# A Nanobody Against an AsnC-Family Regulator, Substitution by Substitution

The target is a transcriptional regulator of the AsnC family from Loktanella.

Target sequence: MTTCVFVQIRCTPGTTYDVADAIALREIHSELYSTSGDFDLLMKAYVPTDRDVGHFINESVAGIKGIERTLTTLTFKAF

Starting nanobody, the binder, numbered sequentially along the chain: DVQLVESGGGLVQPGGSLRLSCAASESNFRYLTMAWYRQGPGEQRELVAVITFRDKIRYADSVKGRFTISRDNAKNMVYLLMSNLRPEDTAVYYCNRGRNYPWGQGTQVTVSS

The two are predicted to dock like this:
């Protein structure tokens, strides 16, 4: 059982693709996009329902150089 | 919807080689991270190899030096070249674009003497 979340990731300038590679090699995401605006990447990920979402995401990206900030958006219902 | 079709499996003797293929129908394939997984009898599915859109690669320790992942963006293909095969490599092999993405049927690899 998993729940779908979206994570926006702000990266240190010049590191966005390195961050994207690190996320991909860890198999965290189901989808990953580069984006405009205040954030550089948008990640769609599935979090096990028996895990704390914030803790899971923080652990998943721990140690990746270049992440300045994340913003996790929970989802409740798909229409 | 992405449809992934694995092929190239078969019966092979220990020490032999196989090349697995994964055909993707996704038009933005060159921007995807692709991976091979395998599931042996009574085992959980495990990662074999990952290749990112920038061609960064990671292998499971059990296959390093024996397996090679590659991609052909012009043909929307991912390959797994398996060399020096061992009986413990026997499994159904799956390609995927992410652990939580829907799985295909896979292709059976059997290594036995």
């Amino acid at each position: 059982m998993t729940t779908c979340v979206f994570v926006q990731i702000r990266c240190t300038p010049g590191t966005t693709y390195d961050v994207a590679d690190a996320i991909a090699l860890r198999e965290i995401h189901s989808e990953l996009y580069s984006t405009s605006g205040d954030f550089d990447l948008l990640m769609k990920a599935y979090v096990p329902t028996d895990r704390d979402v914030g803790h899971f995401i923080n652990e998943s990206v721990a140690g990746i150089k270049g992440i300045e900030r994340t913003l996790t958006t929970l989802t409740f219902k798909a229409f | 919807d992405v449809q992934l079709v694995e092929s190239g499996g078969g019966l092979v003797q220990p020490g032999g080689s196989l090349r697995l293929s994964c055909a993707a129908s996704e038009s933005n394939f060159r921007y995807l991270t692709m991976a091979w997984y395998r599931q042996g009898p009574g085992e959980q599915r495990e990662l074999v190899a990952v290749i990112t859109f920038r061609d960064k690669i990671r292998y499971a320790d059990s296959v390093k030096g024996r397996f090679t992942i590659s991609r052909d963006n012009a043909k929307n293909m991912v390959y797994l070249l398996m060399s020096n095969l061992r009986p413990e490599d026997t499994a159904v092999y799956y390609c995927n674009r992410g652990r939580n993405y829907p799985w295909g049927q896979g292709t059976q690899v059997t290594v036995s003497s």

Every structure and every change in binding described here is computed; none has been measured in a laboratory.

## CDR2 beside the target's helical residues

The first mutant carries Arg58→Lys, in the binder's CDR2. Predicted binding is essentially unchanged, so the starting design stays as the reference. In that design, the Arg58 side chain hydrogen-bonds to the backbone of the target's Leu25 and also rests against that residue. The model does not settle on a position for Lys58. Both side chains are long and positively charged, which may be why the swap costs so little.

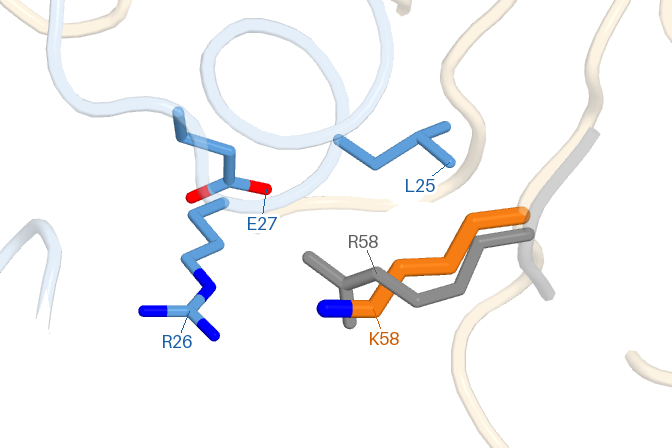
Arg58→Lys beside the target's Leu25, Arg26 and Glu27, with the old side chain in gray, the new one in orange and the target's residues in blue. Here and below, any dashes link polar atoms that lie close in one sampled model; only those that persist from model to model count as bonds in the text.

Next comes Phe53→Met, also in CDR2. This mutant is predicted to bind about as well as the reference, which is kept. Phe53 lies against the target's Tyr17, while Met53 has no reliably modelled placement. Both side chains are sizeable and nonpolar, and that likeness may account for the level result, though the contacts cannot confirm it.

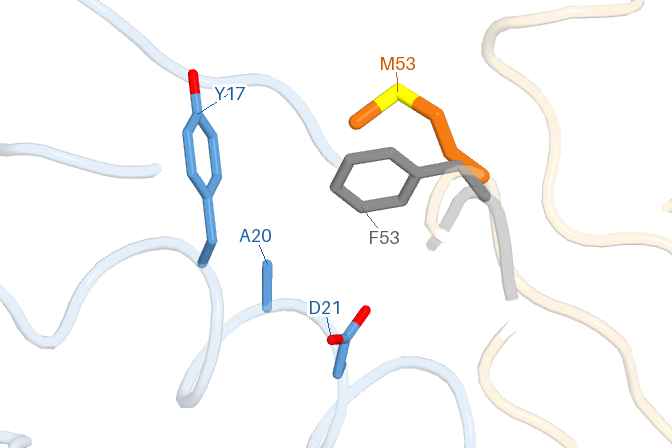
Phe53→Met beside the target's Tyr17, Ala20 and Asp21.

One position back, the next mutant makes Thr52→Leu. It is expected to be a weaker binder, and the reference stands. Thr52 hydrogen-bonds to the target's Asp21 and touches both Asp21 and Leu25. The pose of Leu52 is uncertain, but leucine has no polar group in its side chain, so it cannot replace that hydrogen bond. This probably contributes to the loss.

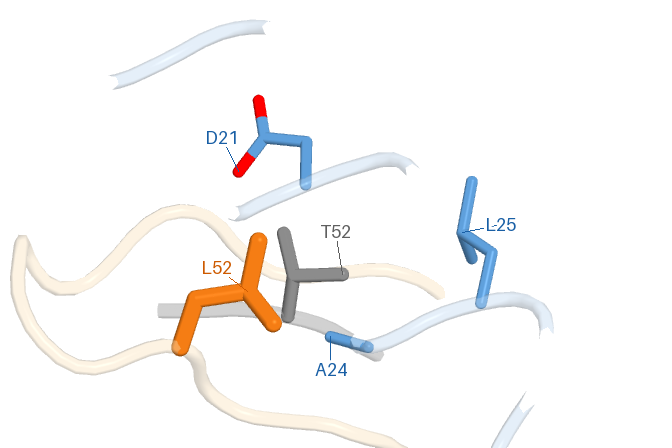
Thr52→Leu beside the target's Asp21, Ala24 and Leu25.

## CDR3 beside the target's strands and Glu27

In CDR3, the substitution is Asn100→Tyr. This mutant is expected to be a stronger binder and becomes the new reference. Asn100 meets only the target's Tyr46; Tyr100 keeps that contact and adds Ser30. Over in CDR2, the binder's Lys56 also comes to rest on the target's Leu25. A larger, aromatic side chain plausibly covers more of this surface than a small amide does.

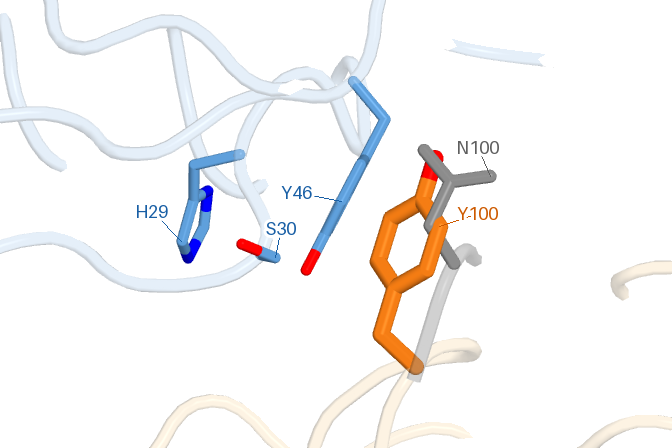
Asn100→Tyr beside the target's His29, Ser30 and Tyr46.

The neighboring residue is changed next, by Tyr101→Gly. By the computed score, the mutant is level with the reference, which does not change. Tyr101 makes only slight contact with the target's Ser30 and Glu31, and Gly101 makes no lasting contact at all. The simplest inference is that there was little here to lose.

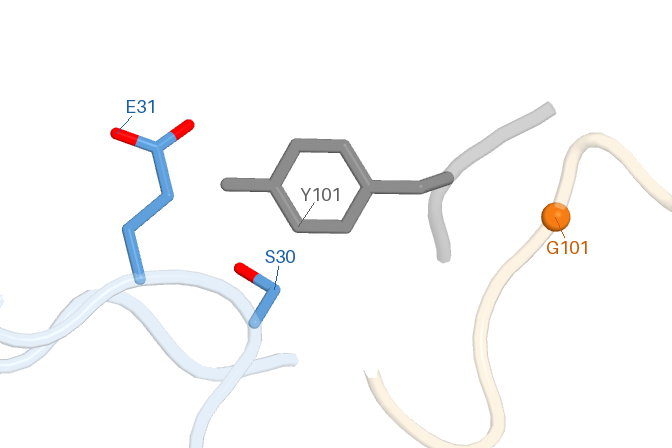
Tyr101→Gly beside the target's Ser30 and Glu31.

On the other side of position 100, the next mutant has Arg99→Glu. It is inferior by the computed score and is not carried forward. Arg99 only grazes the target's Glu27 in the reference, and Glu99 has no dependable pose. Still, the substitution puts a negative charge in the neighborhood of a negatively charged target residue, and repulsion is a reasonable suspect.

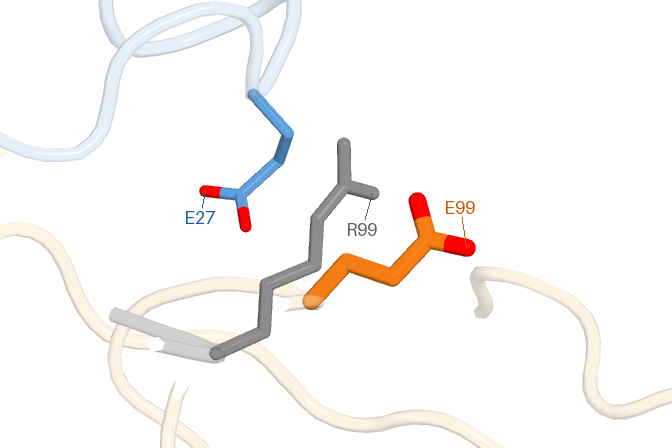
Arg99→Glu beside the target's Glu27.

Two substitutions arrive together in the next mutant: Ile57→Thr in CDR2 and Tyr100→Asn in CDR3. Predicted binding is weaker, and the reference keeps Ile57 and Tyr100. Asn100 retains the target's Tyr46 but gives up Ser30, while residue 57 makes slight contact with the target's Leu25 before and after. There are gains elsewhere: the binder's Val50 reaches Glu27, Thr52 reaches Ala24, and Arg99 forms a salt bridge with Glu27. They do not rescue the score. The earlier Asn100→Tyr mutant tested position 100 alone and also favored tyrosine, so the return to asparagine probably hurts; the share due to Ile57→Thr is unknown.

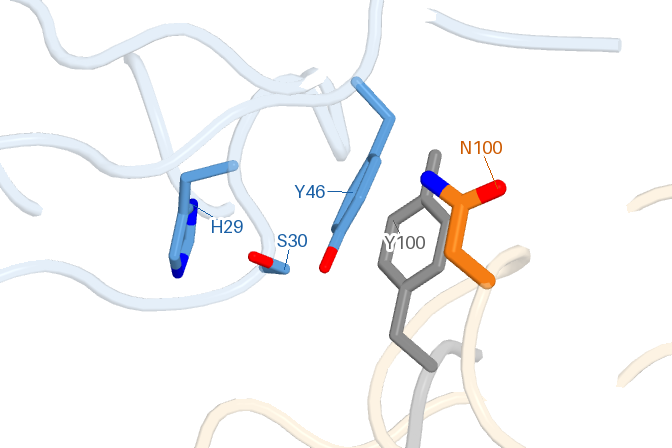
Tyr100→Asn beside the target's His29, Ser30 and Tyr46.

## CDR1 beside the target's Ala24

In CDR1, the substitution is Thr33→Met. The mutant is superior by the computed score and becomes the reference. Thr33 touches the target's Ala24; Met33 holds that contact and extends to His29. Methionine is longer and less polar than threonine, so the extra reach is a likely source of the gain.

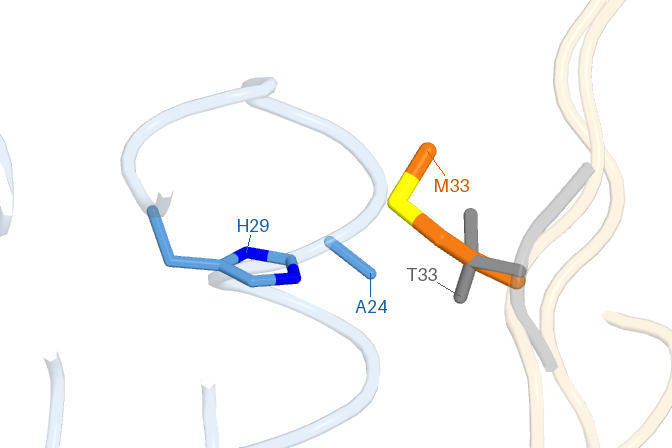
Thr33→Met beside the target's Ala24 and His29.

## CDR2 around the target's Asp21

Back in CDR2, one mutant combines Val50→Leu with Asp55→Gly. Together they are predicted to stabilize the complex, and both enter the reference. Val50 touches the target's Leu25, and Leu50 touches Leu25 and Glu27. Residue 55 has no steady target contact in either form. Around them the loop's contacts are redistributed: Thr52 gains Ala24, and Phe53 now rests on Asp21 and hydrogen-bonds to it through its own backbone. Arg54, meanwhile, loses its contacts with Tyr17 and its salt bridge with Asp21. Leucine's larger nonpolar side chain may help, but no mutant separates the two substitutions.

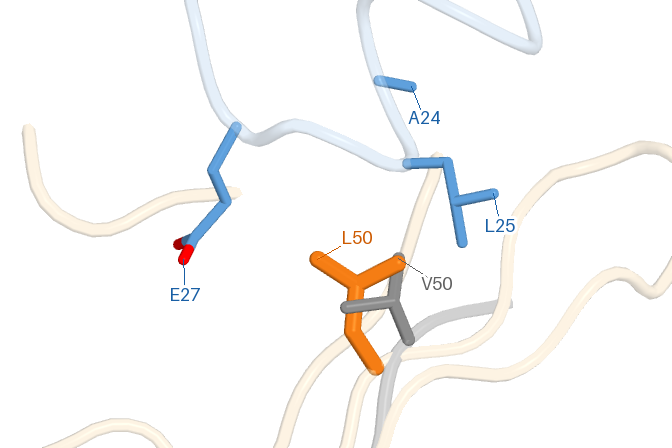
Val50→Leu beside the target's Ala24, Leu25 and Glu27.

The next mutant has Phe53→Tyr. Predicted binding is much weaker, so Phe53 stays. In the reference, Phe53 lies against the target's Tyr17, Ala20 and Asp21, with its backbone bonded to Asp21. Tyr53 keeps Tyr17 and Asp21 but loses Ala20 and the backbone hydrogen bond. The two side chains differ by a single hydroxyl, so that added polar group seems poorly suited to this spot.

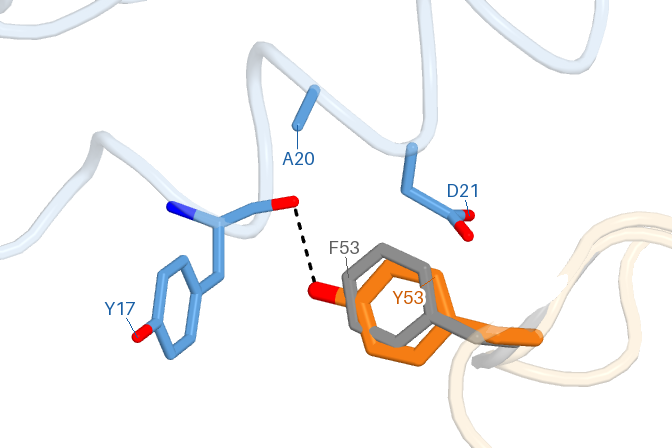
Phe53→Tyr beside the target's Tyr17, Ala20 and Asp21.

Position 52 returns with Thr52→Ile. This mutant is expected to be a weaker binder than the reference, which is retained. Ile52 still touches all three of Thr52's target neighbors, Asp21, Ala24 and Leu25, but the hydrogen bond to Asp21 is gone. Nearby, Arg54 regains Tyr17 and a salt bridge with Asp21, while the backbone hydrogen bonds from Phe53 and Arg54 to Asp21 disappear. As with leucine earlier, a nonpolar side chain cannot supply threonine's hydrogen bond, a likely part of the cost.

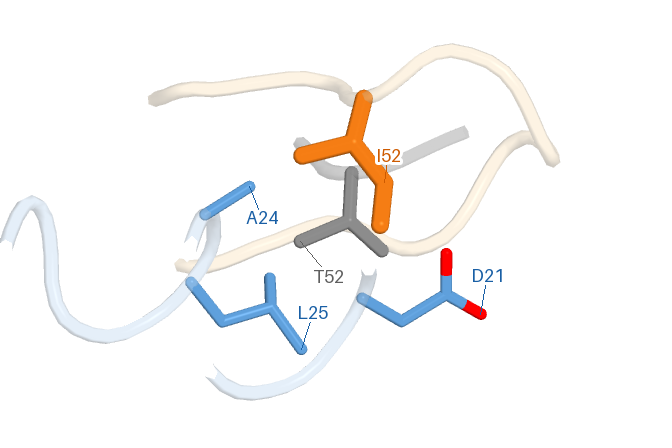
Thr52→Ile beside the target's Asp21, Ala24 and Leu25.

Three CDR2 substitutions are then made at once: Leu50→His, Phe53→Ile and Ile57→Phe. The combination is predicted to destabilize the complex severely, and none of the three is kept. The reference has Leu50 on the target's Leu25 and Glu27, Phe53 on Tyr17, Ala20 and Asp21, and Ile57 lightly against Leu25. None of the replacements has a trustworthy pose, so the contacts do not explain the drop, nor can it be divided among the three.

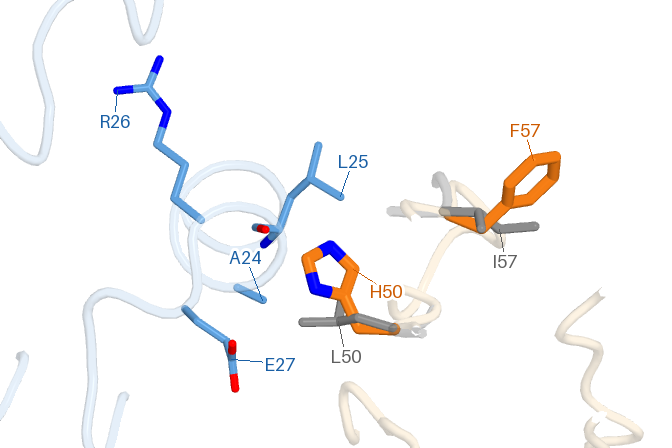
Leu50→His and Ile57→Phe, laid onto the earlier design's pose, beside the target's Ala24, Leu25, Arg26 and Glu27.

Another mutant tries Phe53→Val by itself. It is far inferior by the computed score, and the reference holds. Val53 has no steady contact with the target, losing everything Phe53 touched. Arg54 recovers Tyr17 and a salt bridge with Asp21, and Lys56 touches Asp21, yet these do not compensate. Valine is much smaller than phenylalanine and probably cannot fill the same space.

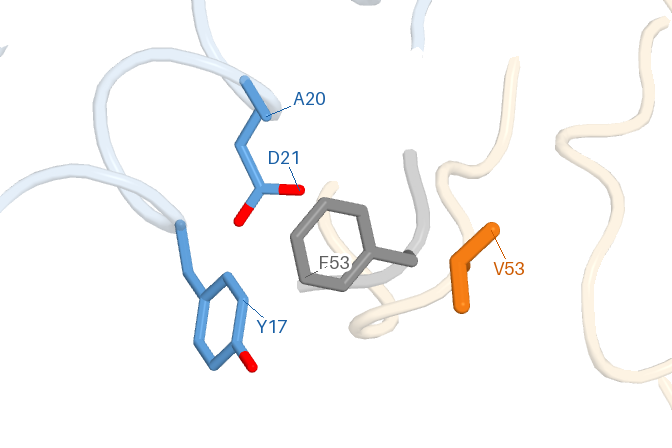
Phe53→Val beside the target's Tyr17, Ala20 and Asp21.

At position 56, the substitution is Lys56→Leu. Predicted binding is weaker, and Lys56 remains. Lysine forms a salt bridge with the target's Asp21 and rests on Leu25. Leu56 touches both residues, and Arg54 gains Tyr17, but the salt bridge is lost. Giving up a positive charge beside an acidic residue is the likely penalty.

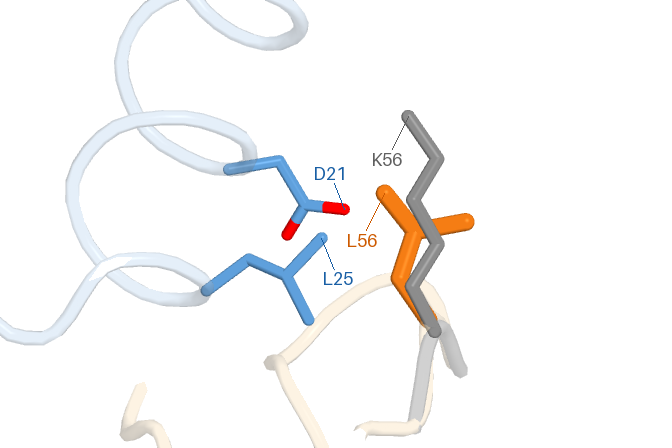
Lys56→Leu beside the target's Asp21 and Leu25.

Position 53 comes up once more, with Phe53→Leu. The mutant is expected to be a much weaker binder, leaving the reference as it was. Leu53 keeps its contact with the target's Asp21 and the backbone hydrogen bond there, but loses Tyr17 and Ala20. Holding on to Asp21 is evidently not enough in the prediction; the missing aromatic ring may be what matters.

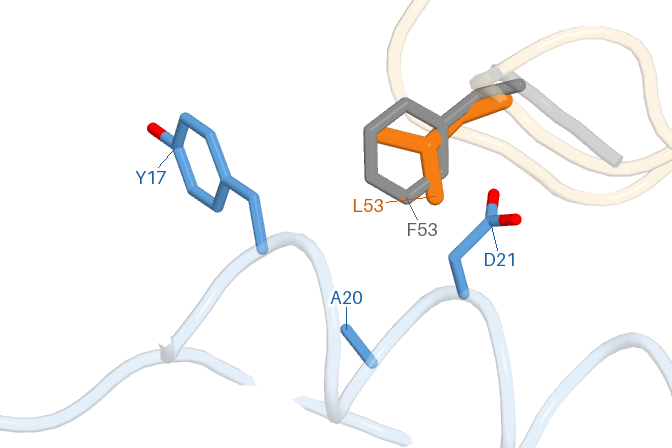
Phe53→Leu beside the target's Tyr17, Ala20 and Asp21.

The next mutant joins Arg54→Met and Lys56→Arg in CDR2 with Tyr100→Phe in CDR3. It is predicted to be a stronger binder, and all three substitutions pass into the reference. Met54 gives up arginine's salt bridge with the target's Asp18 but touches Tyr17, Asp18 and Asp21, keeping its backbone hydrogen bond to Asp21. Arg56 preserves the salt bridge with Asp21 and the contact with Leu25. Phe100 stays on Ser30 and Tyr46, as Tyr100 did. The broader contact of Met54 may help, but the gain belongs to the trio as tested.

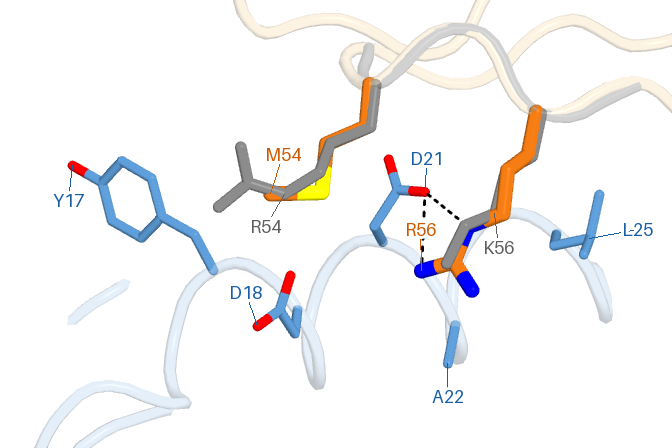
Arg54→Met and Lys56→Arg beside the target's Tyr17, Asp18, Asp21, Ala22 and Leu25.

## CDR1 beside the target's Tyr17

In CDR1, the substitution is Tyr31→Asp. Predicted binding is essentially the same, and the reference keeps Tyr31. Tyr31 rests on the target's Tyr17; Asp31 has no steady contact, and Phe53 loses Tyr17 as well. Those losses would suggest a weaker complex, so the contacts do not explain the level score.

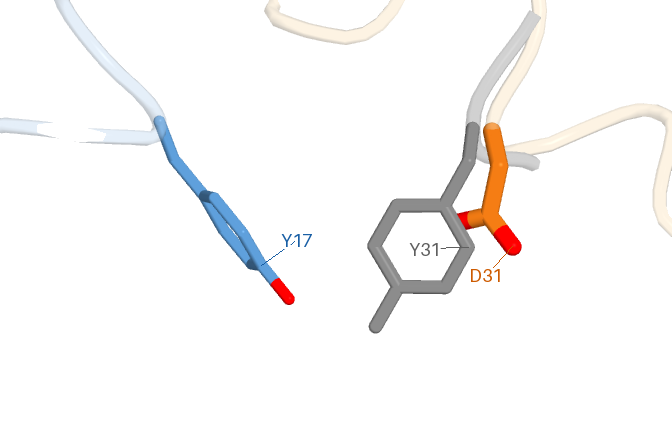
Tyr31→Asp beside the target's Tyr17.

## The complete interface

The best design overall is therefore the reference that carries Met33, Leu50, Met54, Gly55, Arg56 and Phe100. It is predicted to bind far more strongly than the starting nanobody, and its modelled interface is a confident one.

Final sequence: DVQLVESGGGLVQPGGSLRLSCAASESNFRYLMMAWYRQGPGEQRELVALITFMGRIRYADSVKGRFTISRDNAKNMVYLLMSNLRPEDTAVYYCNRGRFYPWGQGTQVTVSS

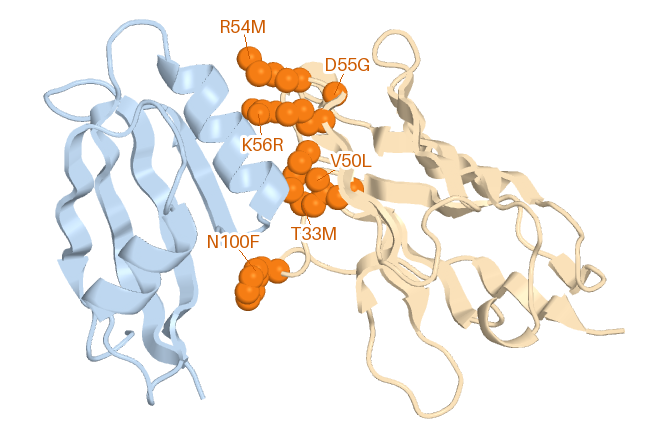
The whole final complex, with the target in pale blue, the binder in pale orange and the side chains that differ from the start as orange spheres.

## What this target wants from a binder

The predictions favor a CDR2 that combines nonpolar contact with well-placed polar groups around the target's Asp21. At position 53 they favor phenylalanine: tyrosine, valine and leucine all score far worse. Methionine was neutral there, but only in the starting design, so it may not be safe in the later one. Position 52 calls for threonine, whose hydrogen bond to Asp21 neither leucine nor isoleucine can replace.

Position 56 should stay positively charged to pair with Asp21. Lysine beats leucine, and arginine is present in the best design, though it was never compared with lysine alone. At position 58, arginine and lysine score alike, and nothing uncharged was tried. Leucine at 50 and methionine at 54 look favorable, but each arrived with other substitutions.

Beyond CDR2, an aromatic side chain at position 100 suits the target's Ser30 and Tyr46 better than asparagine, while the choice between tyrosine and phenylalanine is unresolved. A long, nonpolar methionine at 33 is favored beside Ala24. Positions 31 and 101 tolerate the changes tried. What the predictions advise against is a negative charge at 99, near the target's Glu27, and any trade of the Asp21 hydrogen bond or salt bridge for purely greasy contact at 52 or 56.